# Mutating a nanobody against a Cedecea DUF1508 protein

The target is a DUF1508 domain-containing protein from Cedecea, possibly just one domain of it: MQIVTFRPGLTGHRLYLVITRAYSRLSDRLLPLRHAPAEGPWIRNRSGHQAFRARAFRAKDGTWRGQVTFRTGWHAAEYRYGTLNTAAGHYRRRRDAFRAASLLAGQMATLRCRFN

The starting binder is a 126-residue nanobody: QVQLVESGGGLVQPGGSLRLSCAASGSPLFVIAEGWYRQAPGKQRELVAHIDSNGRTNYADSVKGRFTISRDNAKNTVYLQMNSLKPEDTAVYYCNEKYFSITGPNSGDLVGTSSWGQGTQVTVSS

The target site spans strand residues (Gln50, Phe52, Gln67, Phe70, Thr72 and Arg80 to Asn85), helical Met108, and loop residues (His49, Leu111, Arg112 and Arg114 to Asn116). It mixes hydrophobic and polar surface with positive charge.

Every structure and change in binding here is computed, and none has been measured. Numbering runs sequentially along each chain, with no antibody scheme, and CDR1 to CDR3 are the nanobody's binding loops. Each round mutates the best design so far, initially the starting nanobody, which has no reliable modelled position on the target.

## Round 1: Ser53Pro

What does a rigid proline do in the binder's CDR2?

Prediction: The variant is predicted to bind worse. Proline restricts the backbone and removes a hydroxyl, but neither version docks convincingly, so contacts cannot explain the result. Ser53 stays.

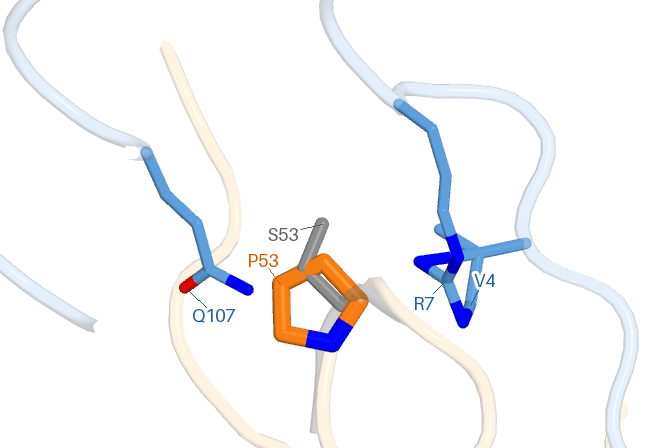
Ser53Pro in an overlay with target Val4, Arg7 and Gln107, the old side chain gray, the new one orange and target residues blue. Dashes in these pictures mark polar contacts in a single prediction; the text counts only contacts that most of the models share.

## Round 2: Gly26Ser

How does adding a small polar side chain to CDR1 affect binding?

Prediction: Predicted binding is weaker. The loop may need glycine's flexibility, though there is no dependable pose to check this against. Gly26 is kept.

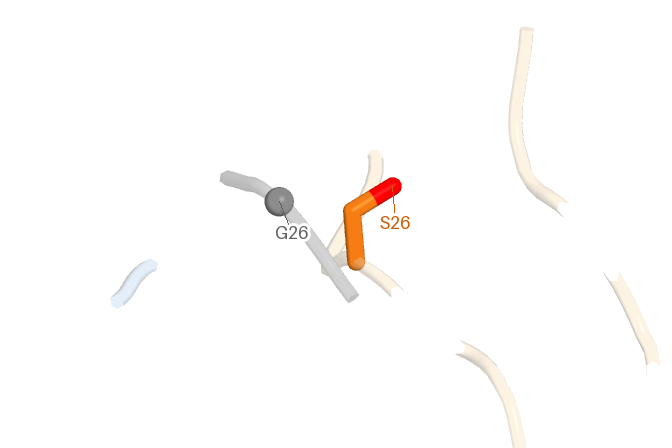
Gly26Ser, with no target residue near enough to draw.

## Round 3: Val31Leu and Ser53Ala

What follows from enlarging a hydrophobic residue in CDR1 while removing a hydroxyl from CDR2?

Prediction: The pair is expected to reduce affinity. Docking remains uncertain and neither mutation is tested alone, so the cause is unclear. Both are dropped.

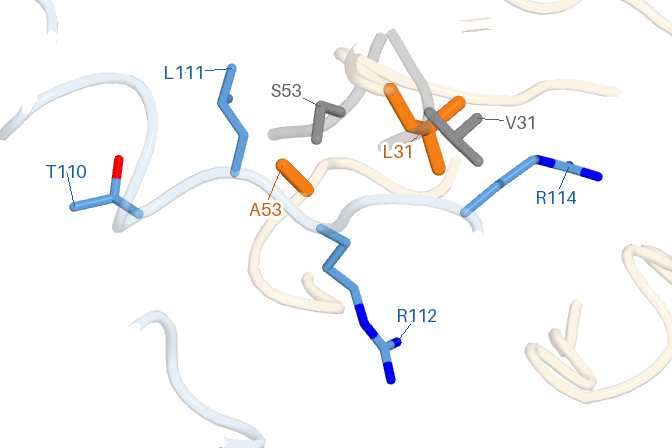
Val31Leu and Ser53Ala with target Thr110, Leu111, Arg112 and Arg114.

## Round 4: Glu97Gln

What happens when a CDR3 acid becomes a neutral amide of similar size?

Prediction: This is expected to be a weaker binder. Negative charge could be useful against an arginine-rich target, but neither model supplies trustworthy contacts. Glu97 remains.

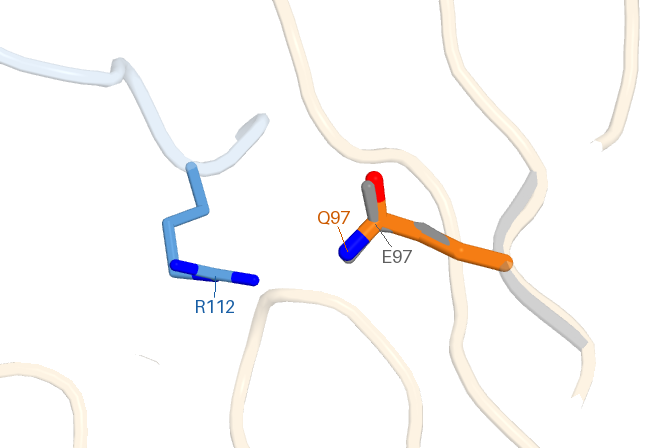
Glu97Gln in an overlay with target Arg112.

## Round 5: Pro28His

How does CDR1 respond to histidine in place of proline?

Prediction: The nanobody is predicted to bind worse. Proline may help shape the loop, though the unresolved pose leaves that a guess. Pro28 is retained.

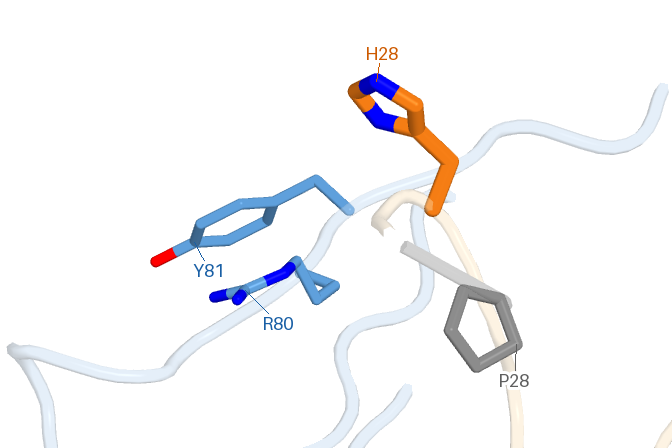
Pro28His in an overlay with target Arg80 and Tyr81.

## Round 6: Ser27Thr and Gly104Asp

What comes of a branched side chain in CDR1 together with an acid in CDR3?

Prediction: Predicted binding is weaker. Both mutations limit backbone freedom, but with no settled interface, neither can be singled out. The starting nanobody is still the best design so far.

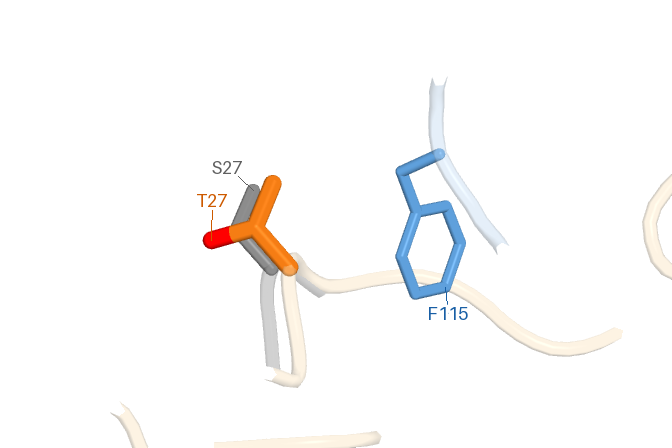
Ser27Thr in an overlay with target Phe115.

## Round 7: Ser27Asp and Ser107Lys

What is the effect of a negative charge in CDR1 and a positive one in CDR3?

Prediction: The variant is predicted to bind far better, and a credible pose appears. Where neither serine had a definable partner, binder Asp27 hydrogen-bonds to target His49, and binder Lys107 grazes target Tyr81.

An acid plausibly suits this basic site, and Asp27 makes the clearer contact, but the gain belongs to the pair because neither is tested alone. Both are carried forward.

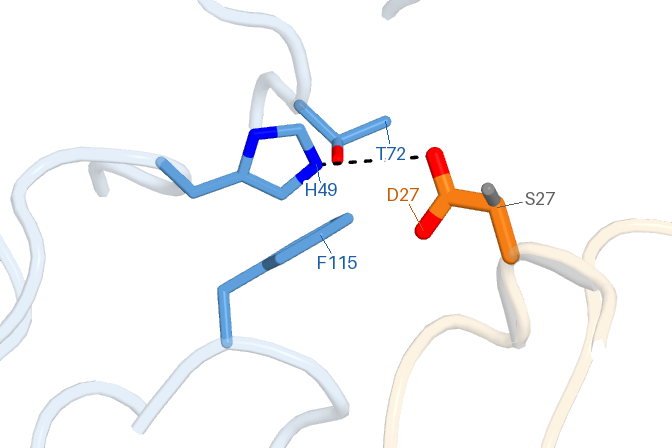
Ser27Asp in an overlay with target His49, Thr72 and Phe115.

## Round 8: Lys98Met

How does exchanging a CDR3 lysine for uncharged methionine play out?

Prediction: It is expected to reduce affinity sharply, and the pose becomes unreliable. Binder Lys98 has no consistent contact with the target, so the interface offers no explanation. It may support the loop's shape, and it stays.

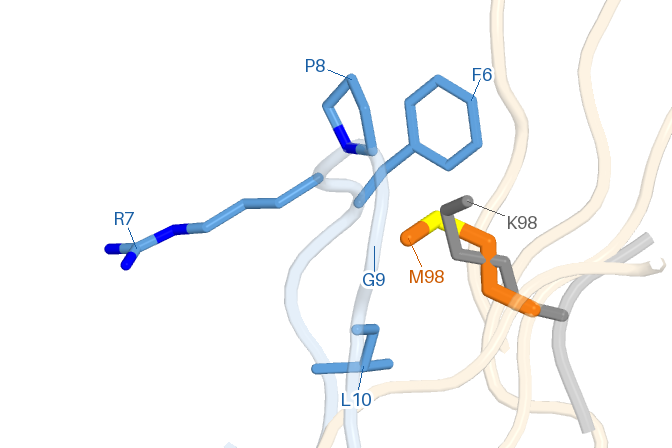
Lys98Met in an overlay with target Phe6, Arg7, Pro8, Gly9 and Leu10.

## Round 9: Phe30Glu

What happens if an aromatic ring in CDR1 gives way to an acid?

Prediction: Predicted binding is much weaker. Binder Phe30 rests against target Phe52, Met108 and Leu111, while the glutamate variant finds no convincing pose. A carboxylate probably pays a high price for shedding water beside this hydrophobic patch. The mutation is discarded.

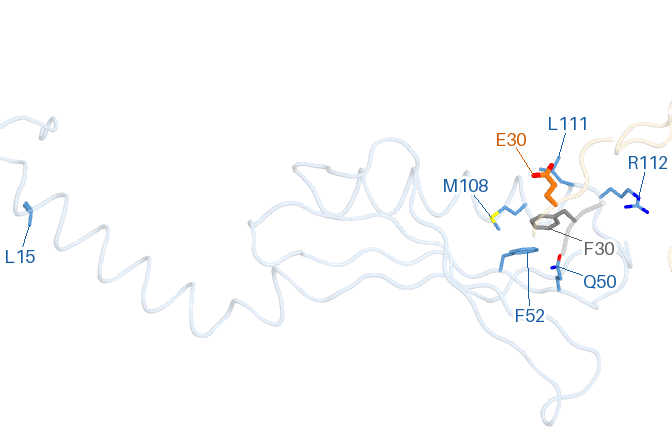
Phe30Glu with target Leu15, Gln50, Phe52, Met108, Leu111 and Arg112.

## Round 10: Thr113Ile

What does swapping a hydroxyl for hydrocarbon do late in CDR3?

Prediction: The variant is predicted to bind about as well. Neither threonine nor isoleucine at binder position 113 touches the target consistently, which fits the lack of effect. Thr113 is kept.

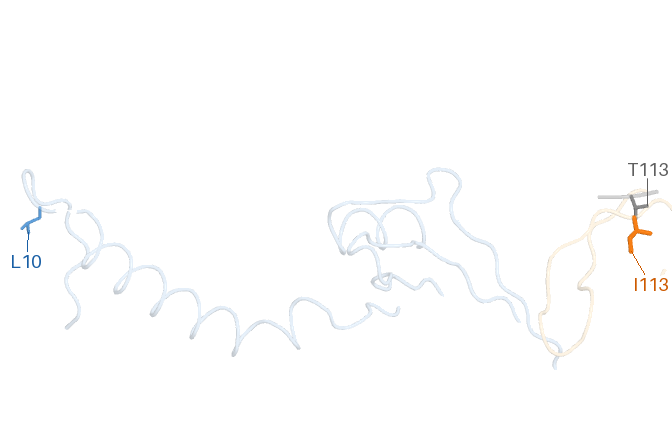
Thr113Ile with target Leu10.

## Round 11: Phe100Arg and Leu110Tyr

How does CDR3 fare with arginine and tyrosine replacing hydrophobic residues?

Prediction: This is expected to be a far weaker binder, and docking becomes uncertain. Beforehand, binder Leu110 lies against target Leu84, and binder Phe100 has no lasting contact. Tyrosine might crowd the leucine pairing, or arginine might be repelled by the basic target, but the effects cannot be separated. Neither is adopted.

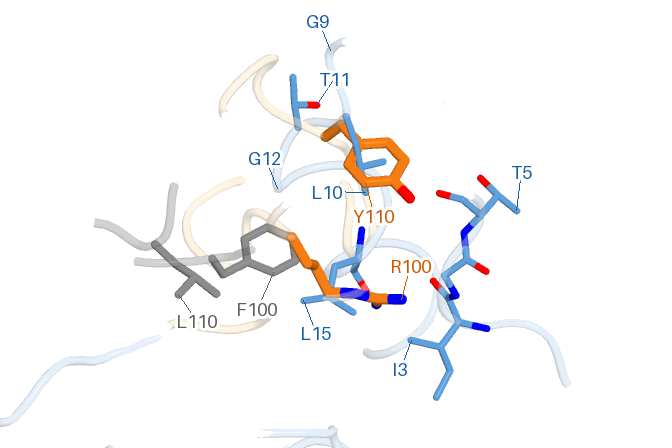
Phe100Arg and Leu110Tyr in an overlay with target Ile3, Val4, Thr5, Gly9, Leu10, Thr11, Gly12 and Leu15.

## Round 12: Glu97Asp

What if the CDR3 acid keeps its charge but is one carbon shorter?

Prediction: The nanobody is predicted to bind much worse. In the best design so far, binder Glu97 forms a salt bridge with target Arg114, and with aspartate no reliable pose remains. Together with the glutamine result, this suggests that reach matters as well as charge. Glu97 stays.

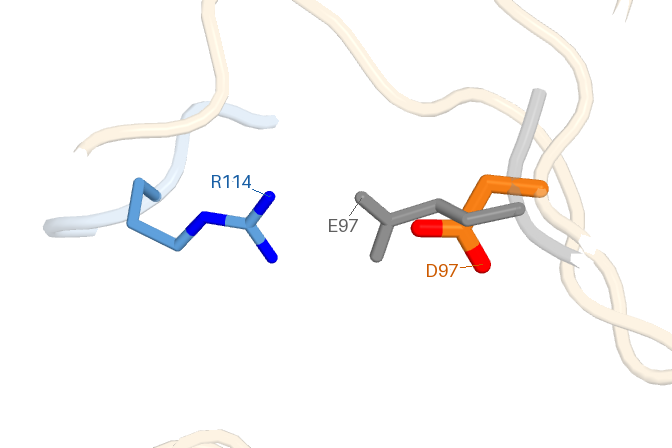
Glu97Asp in an overlay with target Arg114.

## Round 13: Phe30Leu

How does a smaller hydrophobic side chain behave at this CDR1 position?

Prediction: It is expected to enhance affinity. Binder Leu30 keeps the ring's contacts with target Phe52 and Leu111 and trades target Met108 for Phe70.

The pose also shifts. Binder Val2 meets target Arg114, while binder Ser53 leans on target Leu111 and hydrogen-bonds to the backbone of target Arg112. Binder Gly26 and Leu29 lose their backbone hydrogen bonds to target Arg114 and Gln50, respectively, and binder Pro28 leaves target Arg114. Less bulk, still without charge, may let the nanobody settle more comfortably. Leu30 is carried forward.

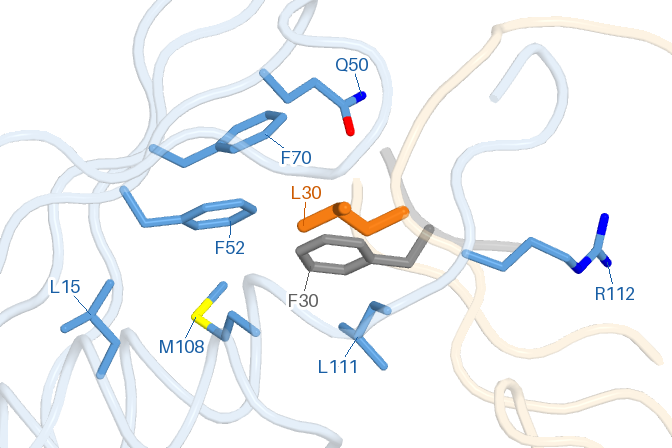
Phe30Leu with target Leu15, Gln50, Phe52, Phe70, Met108, Leu111 and Arg112.

## Round 14: Ile32Ala

What does trimming a CDR1 isoleucine to a methyl group do?

Prediction: Predicted binding is far weaker, with no dependable pose. Binder Ile32 has no persistent target partner, so contacts do not account for this. It may brace the loop from within, and it is retained.

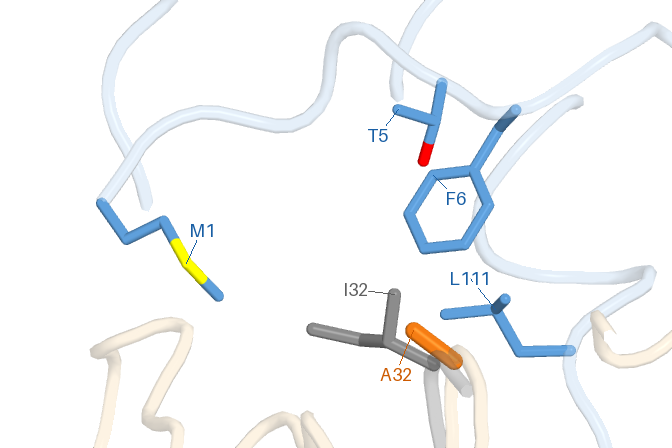
Ile32Ala in an overlay with target Met1, Thr5, Phe6 and Leu111.

## Round 15: Leu30Gly

What follows from removing this CDR1 side chain altogether?

Prediction: The variant is predicted to bind better. Binder Leu30 sits against target Phe52, Phe70 and Leu111, whereas Gly30 only brushes target Leu111 and Arg112.

The nanobody moves again, giving up the contacts that its Val2 and Ser53 gained in round 13. The backbones of binder Ser25 and Gly26 now hydrogen-bond to target Arg114, and binder Asp27 rests against target Thr72. Position 30 therefore seems not to need hydrophobic packing of its own. A small, flexible, neutral residue may help its neighbors fit, while glutamate would bring both bulk and charge. Gly30 joins the best design so far.

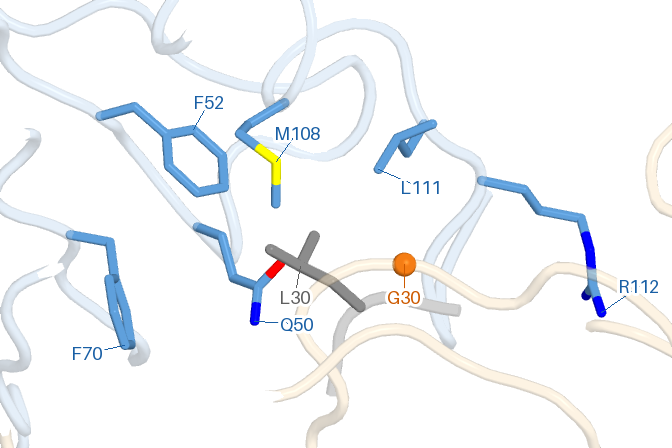
Leu30Gly with target Gln50, Phe52, Phe70, Met108, Leu111 and Arg112.

## Round 16: Glu97Leu

What is the effect of a hydrophobic residue in place of the CDR3 glutamate?

Prediction: A large drop in affinity is expected. Leucine cannot reproduce binder Glu97's salt bridge with target Arg114, which probably explains why the pose dissolves into uncertainty. The mutation is set aside.

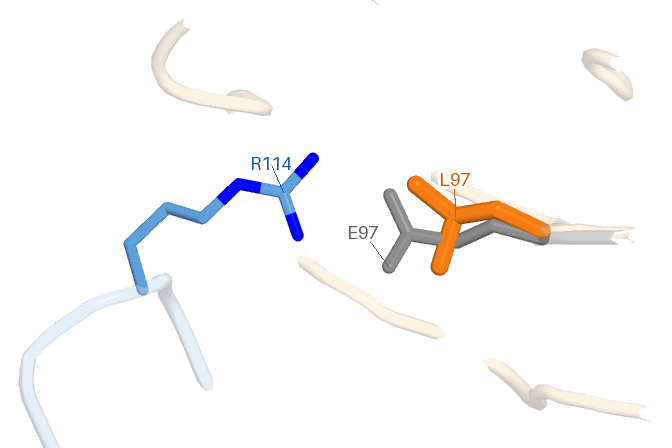
Glu97Leu in an overlay with target Arg114.

## Round 17: Glu97Ser

How does a small polar residue do at the same position?

Prediction: This is expected to be a much weaker binder, again without convincing docking. Serine can form hydrogen bonds, but it lacks the charge and length that binder Glu97 appears to need to pair with target Arg114. Glutamate is kept.

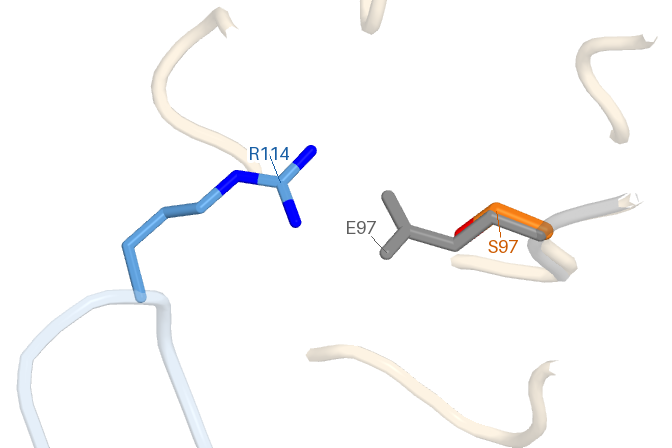
Glu97Ser in an overlay with target Arg114.

## Round 18: Phe100Ala

What happens when a CDR3 phenylalanine loses its ring?

Prediction: The nanobody is predicted to bind far worse. In the best design so far, binder Phe100 presses against target Leu111, and the alanine variant has no reliable pose. A methyl group is probably too small to cover that leucine or support the loop. Phe100 stays.

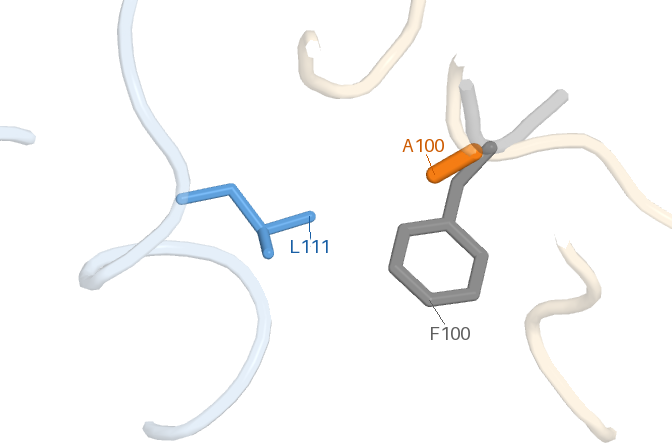
Phe100Ala with target Leu111.

## The resulting design

The best design overall comes from round 15 and carries Ser27Asp, Phe30Gly and Ser107Lys. It is predicted to bind far better than the starting nanobody, with moderate confidence in the modelled interface.

Its sequence is: QVQLVESGGGLVQPGGSLRLSCAASGDPLGVIAEGWYRQAPGKQRELVAHIDSNGRTNYADSVKGRFTISRDNAKNTVYLQMNSLKPEDTAVYYCNEKYFSITGPNKGDLVGTSSWGQGTQVTVSS

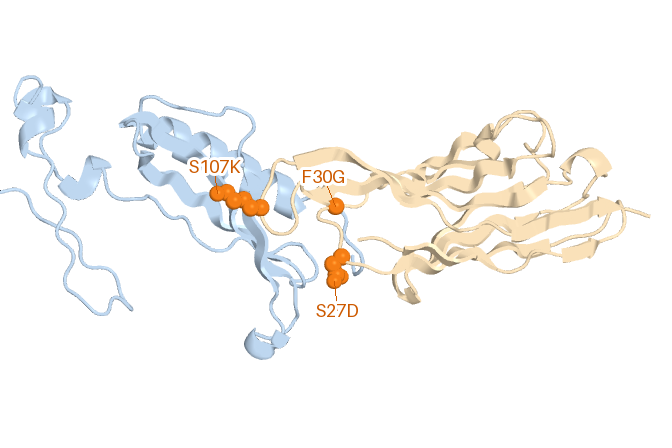
The whole final complex, with the target pale blue, the binder pale orange and side chains that differ from the start as orange spheres.

## What this target wants from a binder

The predictions favor acids placed to meet the target's arginines. The clearest case is binder Glu97 with target Arg114, where glutamine, aspartate, leucine and serine all weaken predicted binding. In the final model, binder Asp27 also forms a salt bridge with target Arg80, and binder Glu34 with target Arg112. The support for Asp27 is shared with Lys107, which ends up against target Thr83, and Glu34 is untested.

They also favor hydrophobic side chains on the target's nonpolar surface. Binder Phe100 covers target Leu111, binder Leu29 meets target Phe70 and Met108, binder Ile102 meets target Phe70, and binder Leu110 meets target Leu84 and Met108. Of these, only Phe100 is tested alone.

Backbone fit appears to matter too. Glycine is the preferred residue among those tried at binder position 30, and the surrounding main chain hydrogen-bonds to target Gln50, Arg112 and Arg114. In CDR3, binder Asn106 and Gly108 pair backbone to backbone with the target strand at Thr83 and Asn85.

The predictions argue against glutamate at binder position 30, against shortening or neutralizing Glu97, and against trimming Phe100. They also favor keeping binder Ile32 and Lys98, whose tested replacements are costly even though neither residue touches the target consistently.